Researcher: The target is a DUF4254 domain-containing protein from Pseudonocardiaceae, possibly just one domain of it: METLCDVVQAELAAAGLPVVPGGRPTGVAGAVVSVDLPDLRGVLVGWQEHALLLDAGQEAWADDPHQEGEECAAFSHLMNTIGEAMAEAIRKILTAAGLEIEGTDNDYAPHELLVTRRVSTSVWRARRDAQFTRRYDSMRAAWKARNAANCPNPDCETHHSSAEAGADL

The starting minibinder is: MSEEEEKAIKEVKEAYEAIKKLVKSGKGDKKELKEAAEDLFYAAKFLAFMTGNYNARRIYKKYLFKIDKLLKKLS

Predicted structure:
Amino acid sequence: METLCDVVQAELAAAGLPVVPGGRPTGVAGAVVSVDLPDLRGVLVGWQEHALLLDAGQEAWADDPHQEGEECAAFSHLMNTIGEAMAEAIRKILTAAGLEIEGTDNDYAPHELLVTRRVSTSVWRARRDAQFTRRYDSMRAAWKARNAANCPNPDCETHHSSAEAGADL
Amino acid sequence: MSEEEEKAIKEVKEAYEAIKKLVKSGKGDKKELKEAAEDLFYAAKFLAFMTGNYNARRIYKKYLFKIDKLLKKLS
């Protein structure tokens, strides 16, 4: 069974956005997708910066702890701009994929998105689901036909015997 | 996530829950509870600022929001 979290990750990956685990930053910036625990309101999506960018910003903040210098202001602006741009892109992608999205109302995480539910299935997923269903139904029909052909009672005298003989053909 | 980060998260969570419980019960001194919540807020803010771990930072920011709501009840 596919969870809402799995759906969100798949849609972002299909759009070409990396999905990352959200631990320490790496050489791959990307979307962090997690369940909103303990509130269980849905799935949270945010953006993790590339390690080189985050490390440089944190070094600048360490050199200017009150964050009053022009360098710290520039890092804050760049990181906020990236977060805003990626949140907007993610919101558009997931909305087009049939997902309902809200902001979290948390002023301390202004670019975090909350995916609350799936209101429709995205078209590529709908096509895949239909193909799987047709394949499964075909396999079931073949299995039923094989079992009918292998009836262990060769002298079935009921109307059932004539229906099975017809299926064997 | 490191053991140190998990411990810091646990300490923030436990402190928040303790303050929230006393606020709901009406038992604690309101001024002391407000001071404790403010101290916890600044501790969580410092942790959110200093951590390099995205998942930890998200948790600290969630508690900043929760503590801020609690402070509104105490004002």
């Amino acid at each position: 069974m596919e969870t809402l979290c799995d759906v969100v990750q798949a849609e972002l990956a299909a759009a070409g956005l990396p999905v990352v685990p959200g631990g320490r930053p790496t050489g791959v910036a990307g979307a962090v997708v997690s369940v909103d625990l303990p509130d269980l309101r849905g799935v949270l999506v945010g953006w993790q910066e590339h390690a080189l960018l985050l490390d440089a910003g944190q070094e600048a903040w360490a050199d200017d702890p009150h964050q009053e210098g022009e360098e710290c202001a520039a890092f804050s602006h760049l990181m906020n701009t990236i977060g805003e741009a990626m949140a907007e892109a993610i919101r558009k992608i997931l909305t087009a994929a049939g997902l309902e999205i809200e902001g979290t109302d948390n002023d301390y995480a202004p670019h975090e998105l909350l995916v609350t539910r799936r209101v429709s299935t995205s078209v590529w997923r709908a096509r895949r689901d239909a193909q799987f269903t047709r394949r499964y139904d075909s396999m079931r029909a073949a299995w039923k036909a094989r079992n009918a052909a292998n009836c262990p009672n060769p002298d079935c005298e009921t109307h059932h015997s004539s229906a099975e003989a017809g299926a064997d053909l | 996530m490191s053991e140190e980060e998990e411990k810091a998260i646990k300490e923030v969570k436990e402190a928040y829950e303790a303050i929230k419980k006393l606020v709901k019960s009406g038992k604690g001194d309101k001024k002391e509870l407000k001071e404790a919540a403010e101290d916890l807020f600044y501790a969580a803010k410092f942790l959110a600022f200093m951590t390099g771990n995205y998942n930890a930072r998200r948790i600290y920011k969630k508690y900043l929001f929760k503590i801020d709501k609690l402070l509104k009840k105490l004002s």

Modeller: Every structure and outcome here comes from computation rather than measurement.

Researcher: Would G52K/D68S be expected to raise or lower binding relative to the starting design?

Modeller: Raise it, most likely. Gly52, in a binder loop, only grazes the target, whereas lysine forms a salt bridge with the target's Asp55 and rests against its Gln58. In the binder's third helix, serine, like the aspartate before it, hardly reaches the target's Tyr108. The new charge pair is a plausible cause, but neither mutation is tested alone. Both enter the parent sequence, the best design so far.

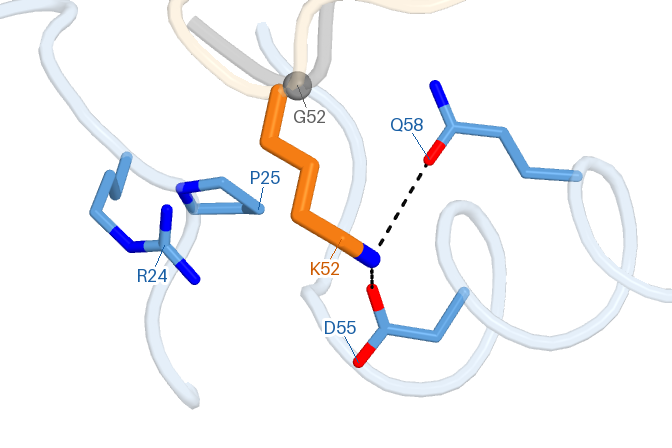
G52K beside the target's Arg24, Asp55 and Gln58, with the old side chain gray, the new one orange and target residues blue. These views use one predicted model apiece and draw its polar contacts as dashes; some don't hold up in repeat predictions, and the text doesn't count them.

Researcher: Does predicted binding survive N53F/Y54V/K66M intact?

Modeller: No, it weakens sharply, and no reliable bound structure emerges. In the parent, loop residue Asn53 touches the target's Gly23, and Lys66 pairs with its Asp39. The binder's Tyr54, at the start of helix three, lies against the target's Gly22, Val32, Gly46 and Gln48 and makes backbone hydrogen bonds to Gly22 and Gly23. Valine may be too small for that surface, though any of the three mutations could contribute.

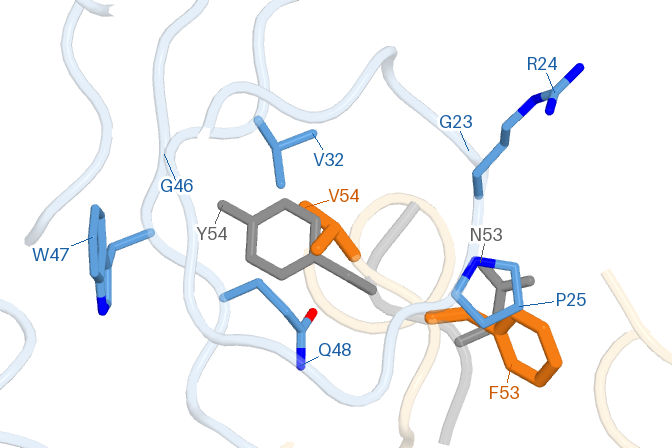
Y54V and N53F near the target's Gly23, Val32, Gly46 and Gln48.

Researcher: Is the M50L/Y54P variant predicted to be a stronger binder?

Modeller: No, a far weaker one, with no dependable placement on the target. The binder's Met50, in helix two, only brushes the target's Gln58, so suspicion falls on position 54. Proline lacks both the aromatic ring and a backbone NH for hydrogen bonding.

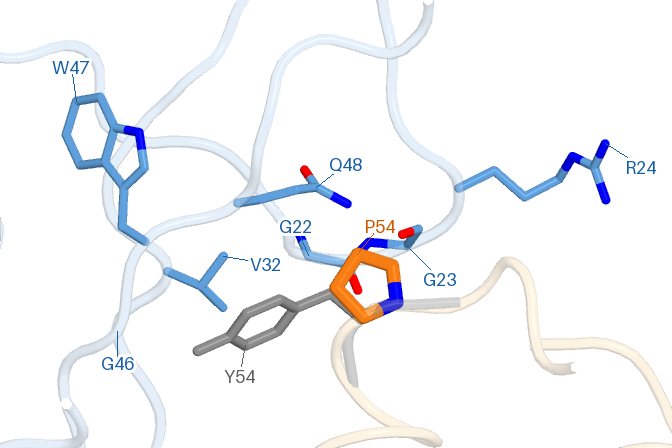
Y54P overlaid on the parent's pose, by the target's Gly22, Gly23 and Val32.

Researcher: Would F65S be a predicted gain or loss for binding?

Modeller: Neither one. Phe65, in the binder's third helix, leans on the target's Asp105 and Asn106, and serine keeps only the Asn106 contact. Elsewhere, the binder loses packing against the target's Trp61 and Ala109, while its Lys69 gains a salt bridge to Asp105. This polar loop apparently doesn't need an aromatic partner. The parent stays.

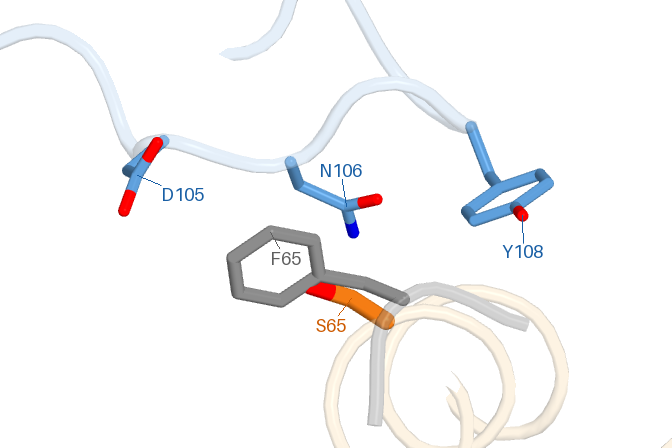
F65S beside the target's Asp105, Asn106 and Tyr108.

Researcher: Should F41L raise or lower binding relative to the parent?

Modeller: Neither; it would likely leave binding unchanged. Phe41, in the binder's second helix, sits against the target's Tyr108, which the smaller leucine scarcely reaches. The binder's Lys45, Lys61 and Ser68 make new contacts with that tyrosine, perhaps compensating. Phe41 is retained.

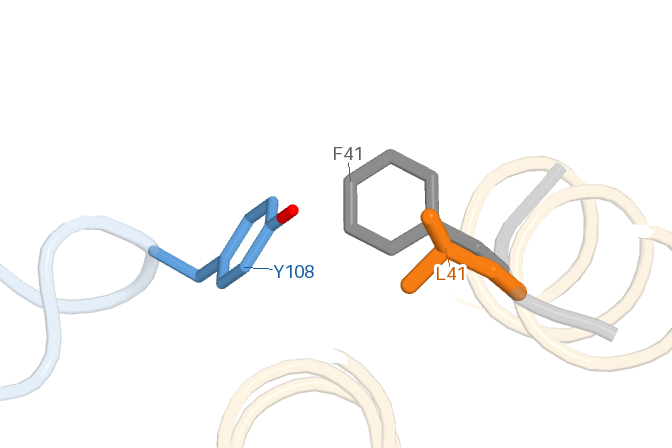
F41L next to the target's Tyr108.

Researcher: Does binding come through T51S/Y54H/L64M intact in the prediction?

Modeller: No, it weakens, and the contacts don't explain why. At binder position 51, serine keeps threonine's backbone hydrogen bond to the target's Gln58. Met64 meets the target's Tyr108 as leucine does, and His54 retains tyrosine's partners. The binder's Arg57 even gains a salt bridge to the target's Glu49. The smaller, more polar histidine ring may fit less well, but that is a guess.

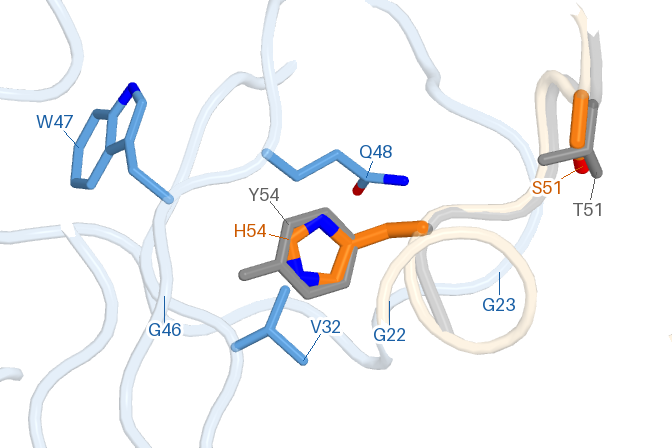
Y54H and T51S, with the target's Gly22, Val32, Gly46 and Gln48.

Researcher: Is the Y54I variant expected to bind more strongly?

Modeller: No, far more weakly, and it has no trustworthy bound pose. This isolates the binder's Tyr54 and shows that a hydrophobic side chain is not enough. Glycines leave the target's backbone exposed, which probably suits a flat ring better than a branched chain. That fits histidine holding a pose where valine and proline do not.

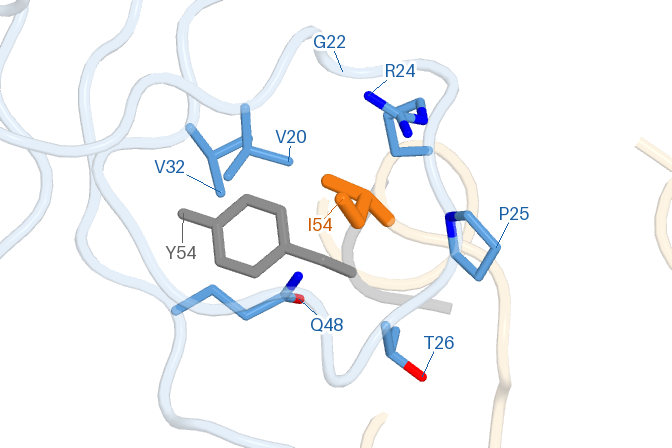
Y54I near the target's Gly22, Val32 and Gln48.

Researcher: Would R58N be a gain or a loss?

Modeller: A predicted loss. The binder's Arg58 reaches from helix three to the target's strands, hydrogen bonding to Ser34 and lying against Leu44. Asparagine gives up both for a hydrogen bond to the target's Glu112, and the binder's Lys62 loses its salt bridge to Asp39. Arginine's length and positive charge probably suit this partly greasy, partly acidic site.

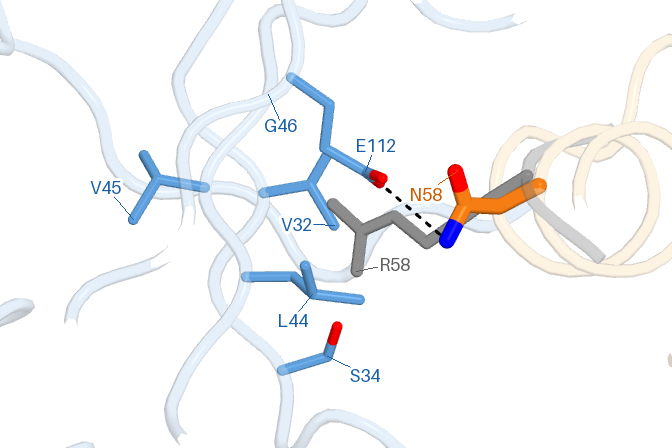
R58N among the target's Ser34, Leu44 and Glu112.

Researcher: Relative to the parent, would K52F/N55K/R57N be expected to raise or lower binding?

Modeller: Lower it greatly, most likely, and the binder's position becomes uncertain. Phenylalanine cannot reproduce Lys52's salt bridge to the target's Asp55. The binder's Asn55 hydrogen bonds to the backbone of the target's Pro21 and Gly22, a close fit that long lysine may not manage. The binder's Arg57 has only glancing contacts to lose. The three effects can't be separated.

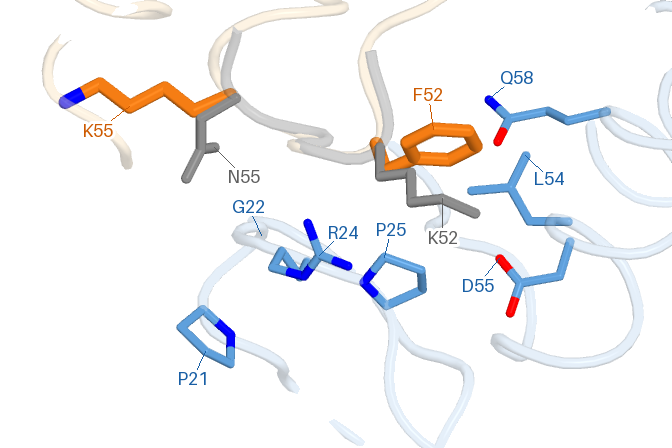
K52F and N55K overlaid on the parent's pose, near the target's Pro21, Gly22, Asp55 and Gln58.

Researcher: Does modelled binding survive F49Q/K52G/Y54P?

Modeller: No, it falls steeply, leaving no credible complex. The binder gives up the Phe49 ring that meets the target's Trp61 and Gln67, the Lys52 charge and the Tyr54 ring. The starting design docks with Gly52, so the other mutations are likelier causes, especially the proline.

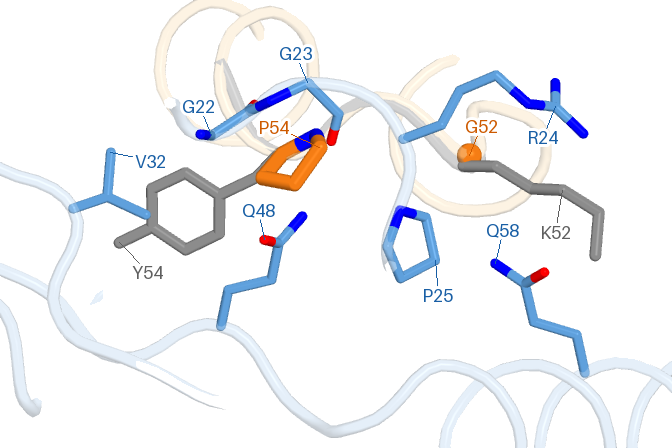
Y54P and K52G overlaid on the parent's pose, by the target's Gly22, Gly23, Val32 and Gln58.

Researcher: Is F41I/Y54N/L64R a stronger binder?

Modeller: No, it is predicted to be much weaker, with no settled pose. The binder's Phe41 and Leu64 both give the target's Tyr108 a nonpolar surface, which isoleucine reshapes and arginine makes charged. Losing the ring at binder position 54 may be enough by itself, judging from Y54I.

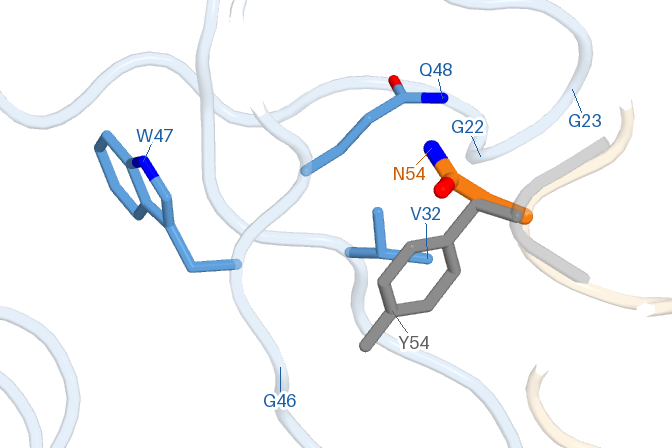
Y54N overlaid on the parent's pose, near the target's Gly22, Val32 and Gln48.

Researcher: Would R58Y/L64F/F65Y be a computed gain or loss?

Modeller: A large loss, with no convincing docked structure. All three lie in the binder's third helix. Tyrosine removes Arg58's charge and flexible reach toward the target's Ser34, while the larger side chains at 64 and 65 could crowd the target's Tyr108 and Asn106. Of these positions, only 58 has so far proved sensitive alone.

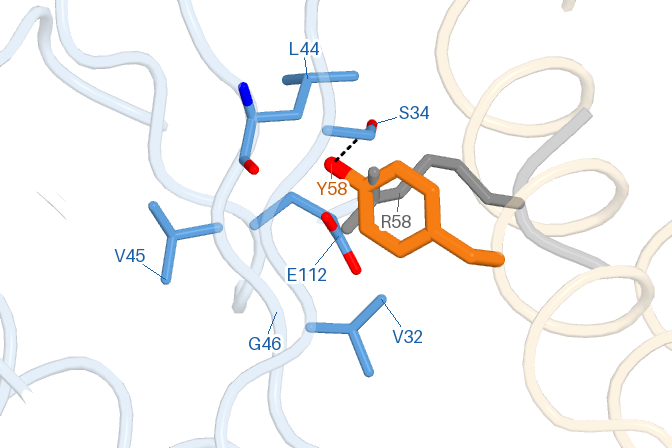
R58Y beside the target's Ser34, Leu44 and Glu112.

Researcher: Would you expect R58I/Y63Q/F65Y to raise or lower binding?

Modeller: Lower it a great deal, most likely; again the pose is unreliable. Isoleucine cannot make Arg58's side-chain hydrogen bond to the target's Ser34, while the binder's Tyr63 only skims the target's Pro38. This and the previous variant both lose Arg58 and carry F65Y, so either could matter.

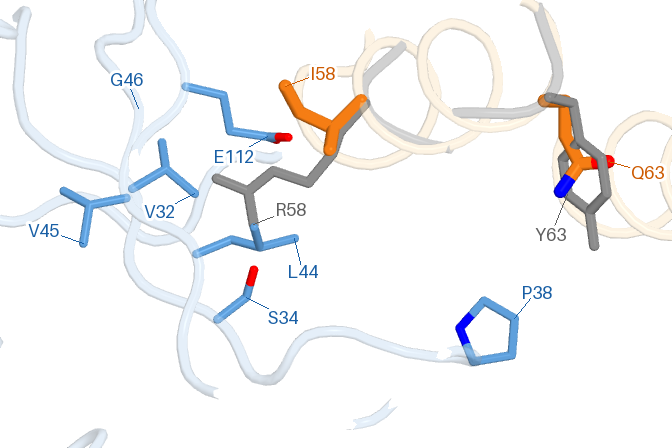
R58I and Y63Q overlaid on the parent's pose, near the target's Ser34, Pro38 and Leu44.

Researcher: Does binding survive F49M intact?

Modeller: Yes, and it is predicted to improve. Phe49, in the binder's second helix, contacts the target's Trp61 and Gln67. Methionine keeps Trp61, and both Met49 and Met50 gain backbone hydrogen bonds to the target's Gln58, although the binder's Lys66 loses its salt bridge to Asp39. The flexible side chain may let the helix end settle closer. F49M joins the parent sequence.

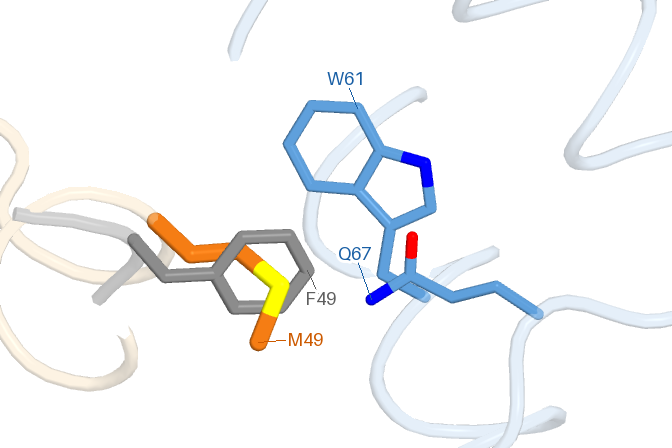
F49M against the target's Trp61 and Gln67.

Researcher: Is the F65T variant a stronger binder?

Modeller: No, it is modelled as weaker. Threonine trades phenylalanine's packing on the target's Asn106 for a hydrogen bond, while the binder's Lys61 loses its backbone hydrogen bond to Asn106 and gains a bond to Tyr108's backbone. Since serine is tolerated in the earlier parent, lost bulk seems an unlikely explanation. Threonine's branching may sit poorly in the helix.

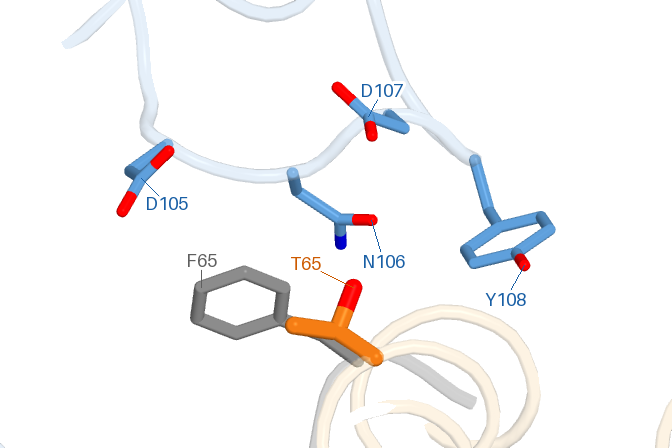
F65T beside the target's Asp105, Asn106 and Tyr108.

Researcher: Would N55H be a gain or a loss?

Modeller: Neither one, by prediction. Like the binder's Asn55, histidine hydrogen bonds to the backbone of the target's Pro21 and keeps the packing and backbone pairing with Gly22. Only the side-chain bond to Gly22 goes. Either compact hydrogen-bond donor seems to serve, and the parent is unchanged.

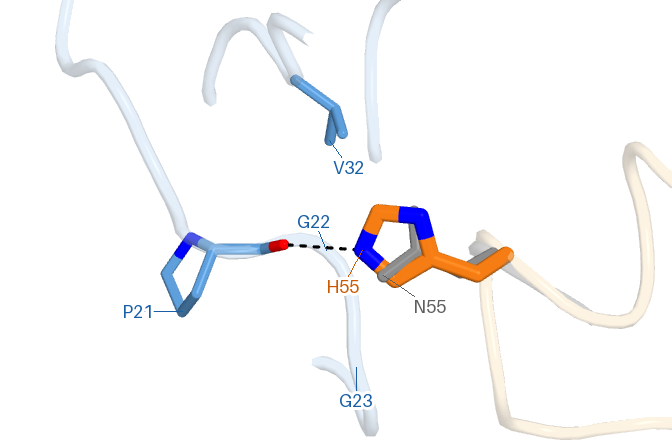
N55H near the target's Pro21, Gly22 and Gly23.

Researcher: Relative to the parent, would N55H/K62R/F65N be expected to raise or lower binding?

Modeller: Raise it, most likely. His55 behaves as before. The binder's Arg62 keeps lysine's salt bridge to the target's Asp39 and drops its bonds to Asp36 and Leu37, but also avoids an unfavorable approach to the target's Arg41. Asn65 still touches the target's Asn106 and adds a hydrogen bond to Asp105's backbone. Since N55H alone is neutral, the gain probably involves K62R, F65N or both. All three are kept.

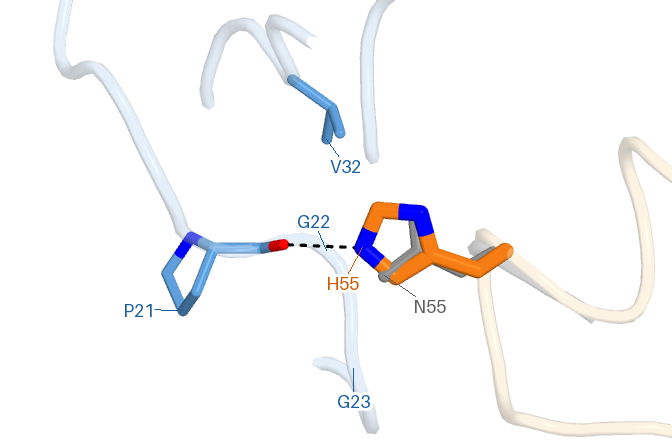
N55H in this variant, beside the target's Pro21, Gly22 and Gly23.

Researcher: Which design comes out best overall?

Modeller: That last variant, which carries F49M/G52K/N55H/K62R/F65N/D68S. Its interface is confidently modelled, and it is predicted to bind far better than the starting design.

Its sequence is: MSEEEEKAIKEVKEAYEAIKKLVKSGKGDKKELKEAAEDLFYAAKFLAMMTKNYHARRIYKRYLNKISKLLKKLS

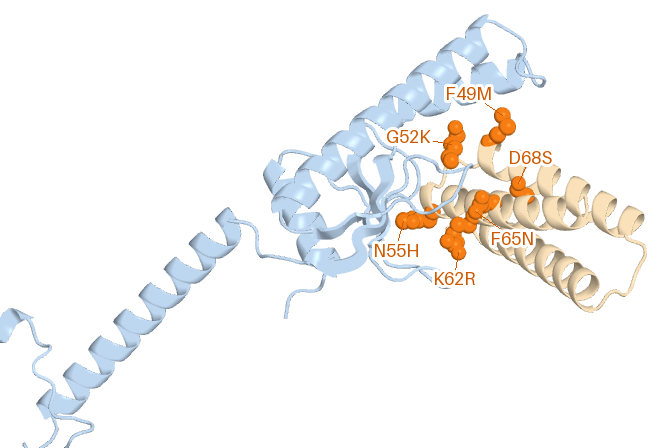
The final complex, with the target pale blue, the binder pale orange and side chains that differ from the start as orange spheres.

Researcher: What does this target want from a binder?

Modeller: The predictions favor, above all, tyrosine at binder position 54, lying on the target's Gly22, Val32, Gly46 and Gln48 with its backbone bonded to the glycine loop. They also favor long, positive arginine at 58, reaching the target's Leu44 and Glu112. Each position suffers from a single substitution.

Around these, they favor flexible methionine at 49 against the target's Trp61, and backbone hydrogen bonds to its Gln58. Asparagine or histidine at 55 suits the target's Pro21. The best design also sets Lys52, Arg62 and Lys69 opposite the target's Asp55, Asp39 and Asp105, puts polar Asn65 by Asn106, and surrounds Tyr108 with Phe41, Lys61, Leu64 and Ser68. Most of those choices are not tested alone, and position 41 tolerates leucine.

The predictions argue against replacing Tyr54, especially with a nonaromatic residue, against giving up Arg58's reach and charge, and against threonine at 65. Tyrosine at 65 and lysine at 55 appear only in poorly performing combinations, so the case against them is less certain.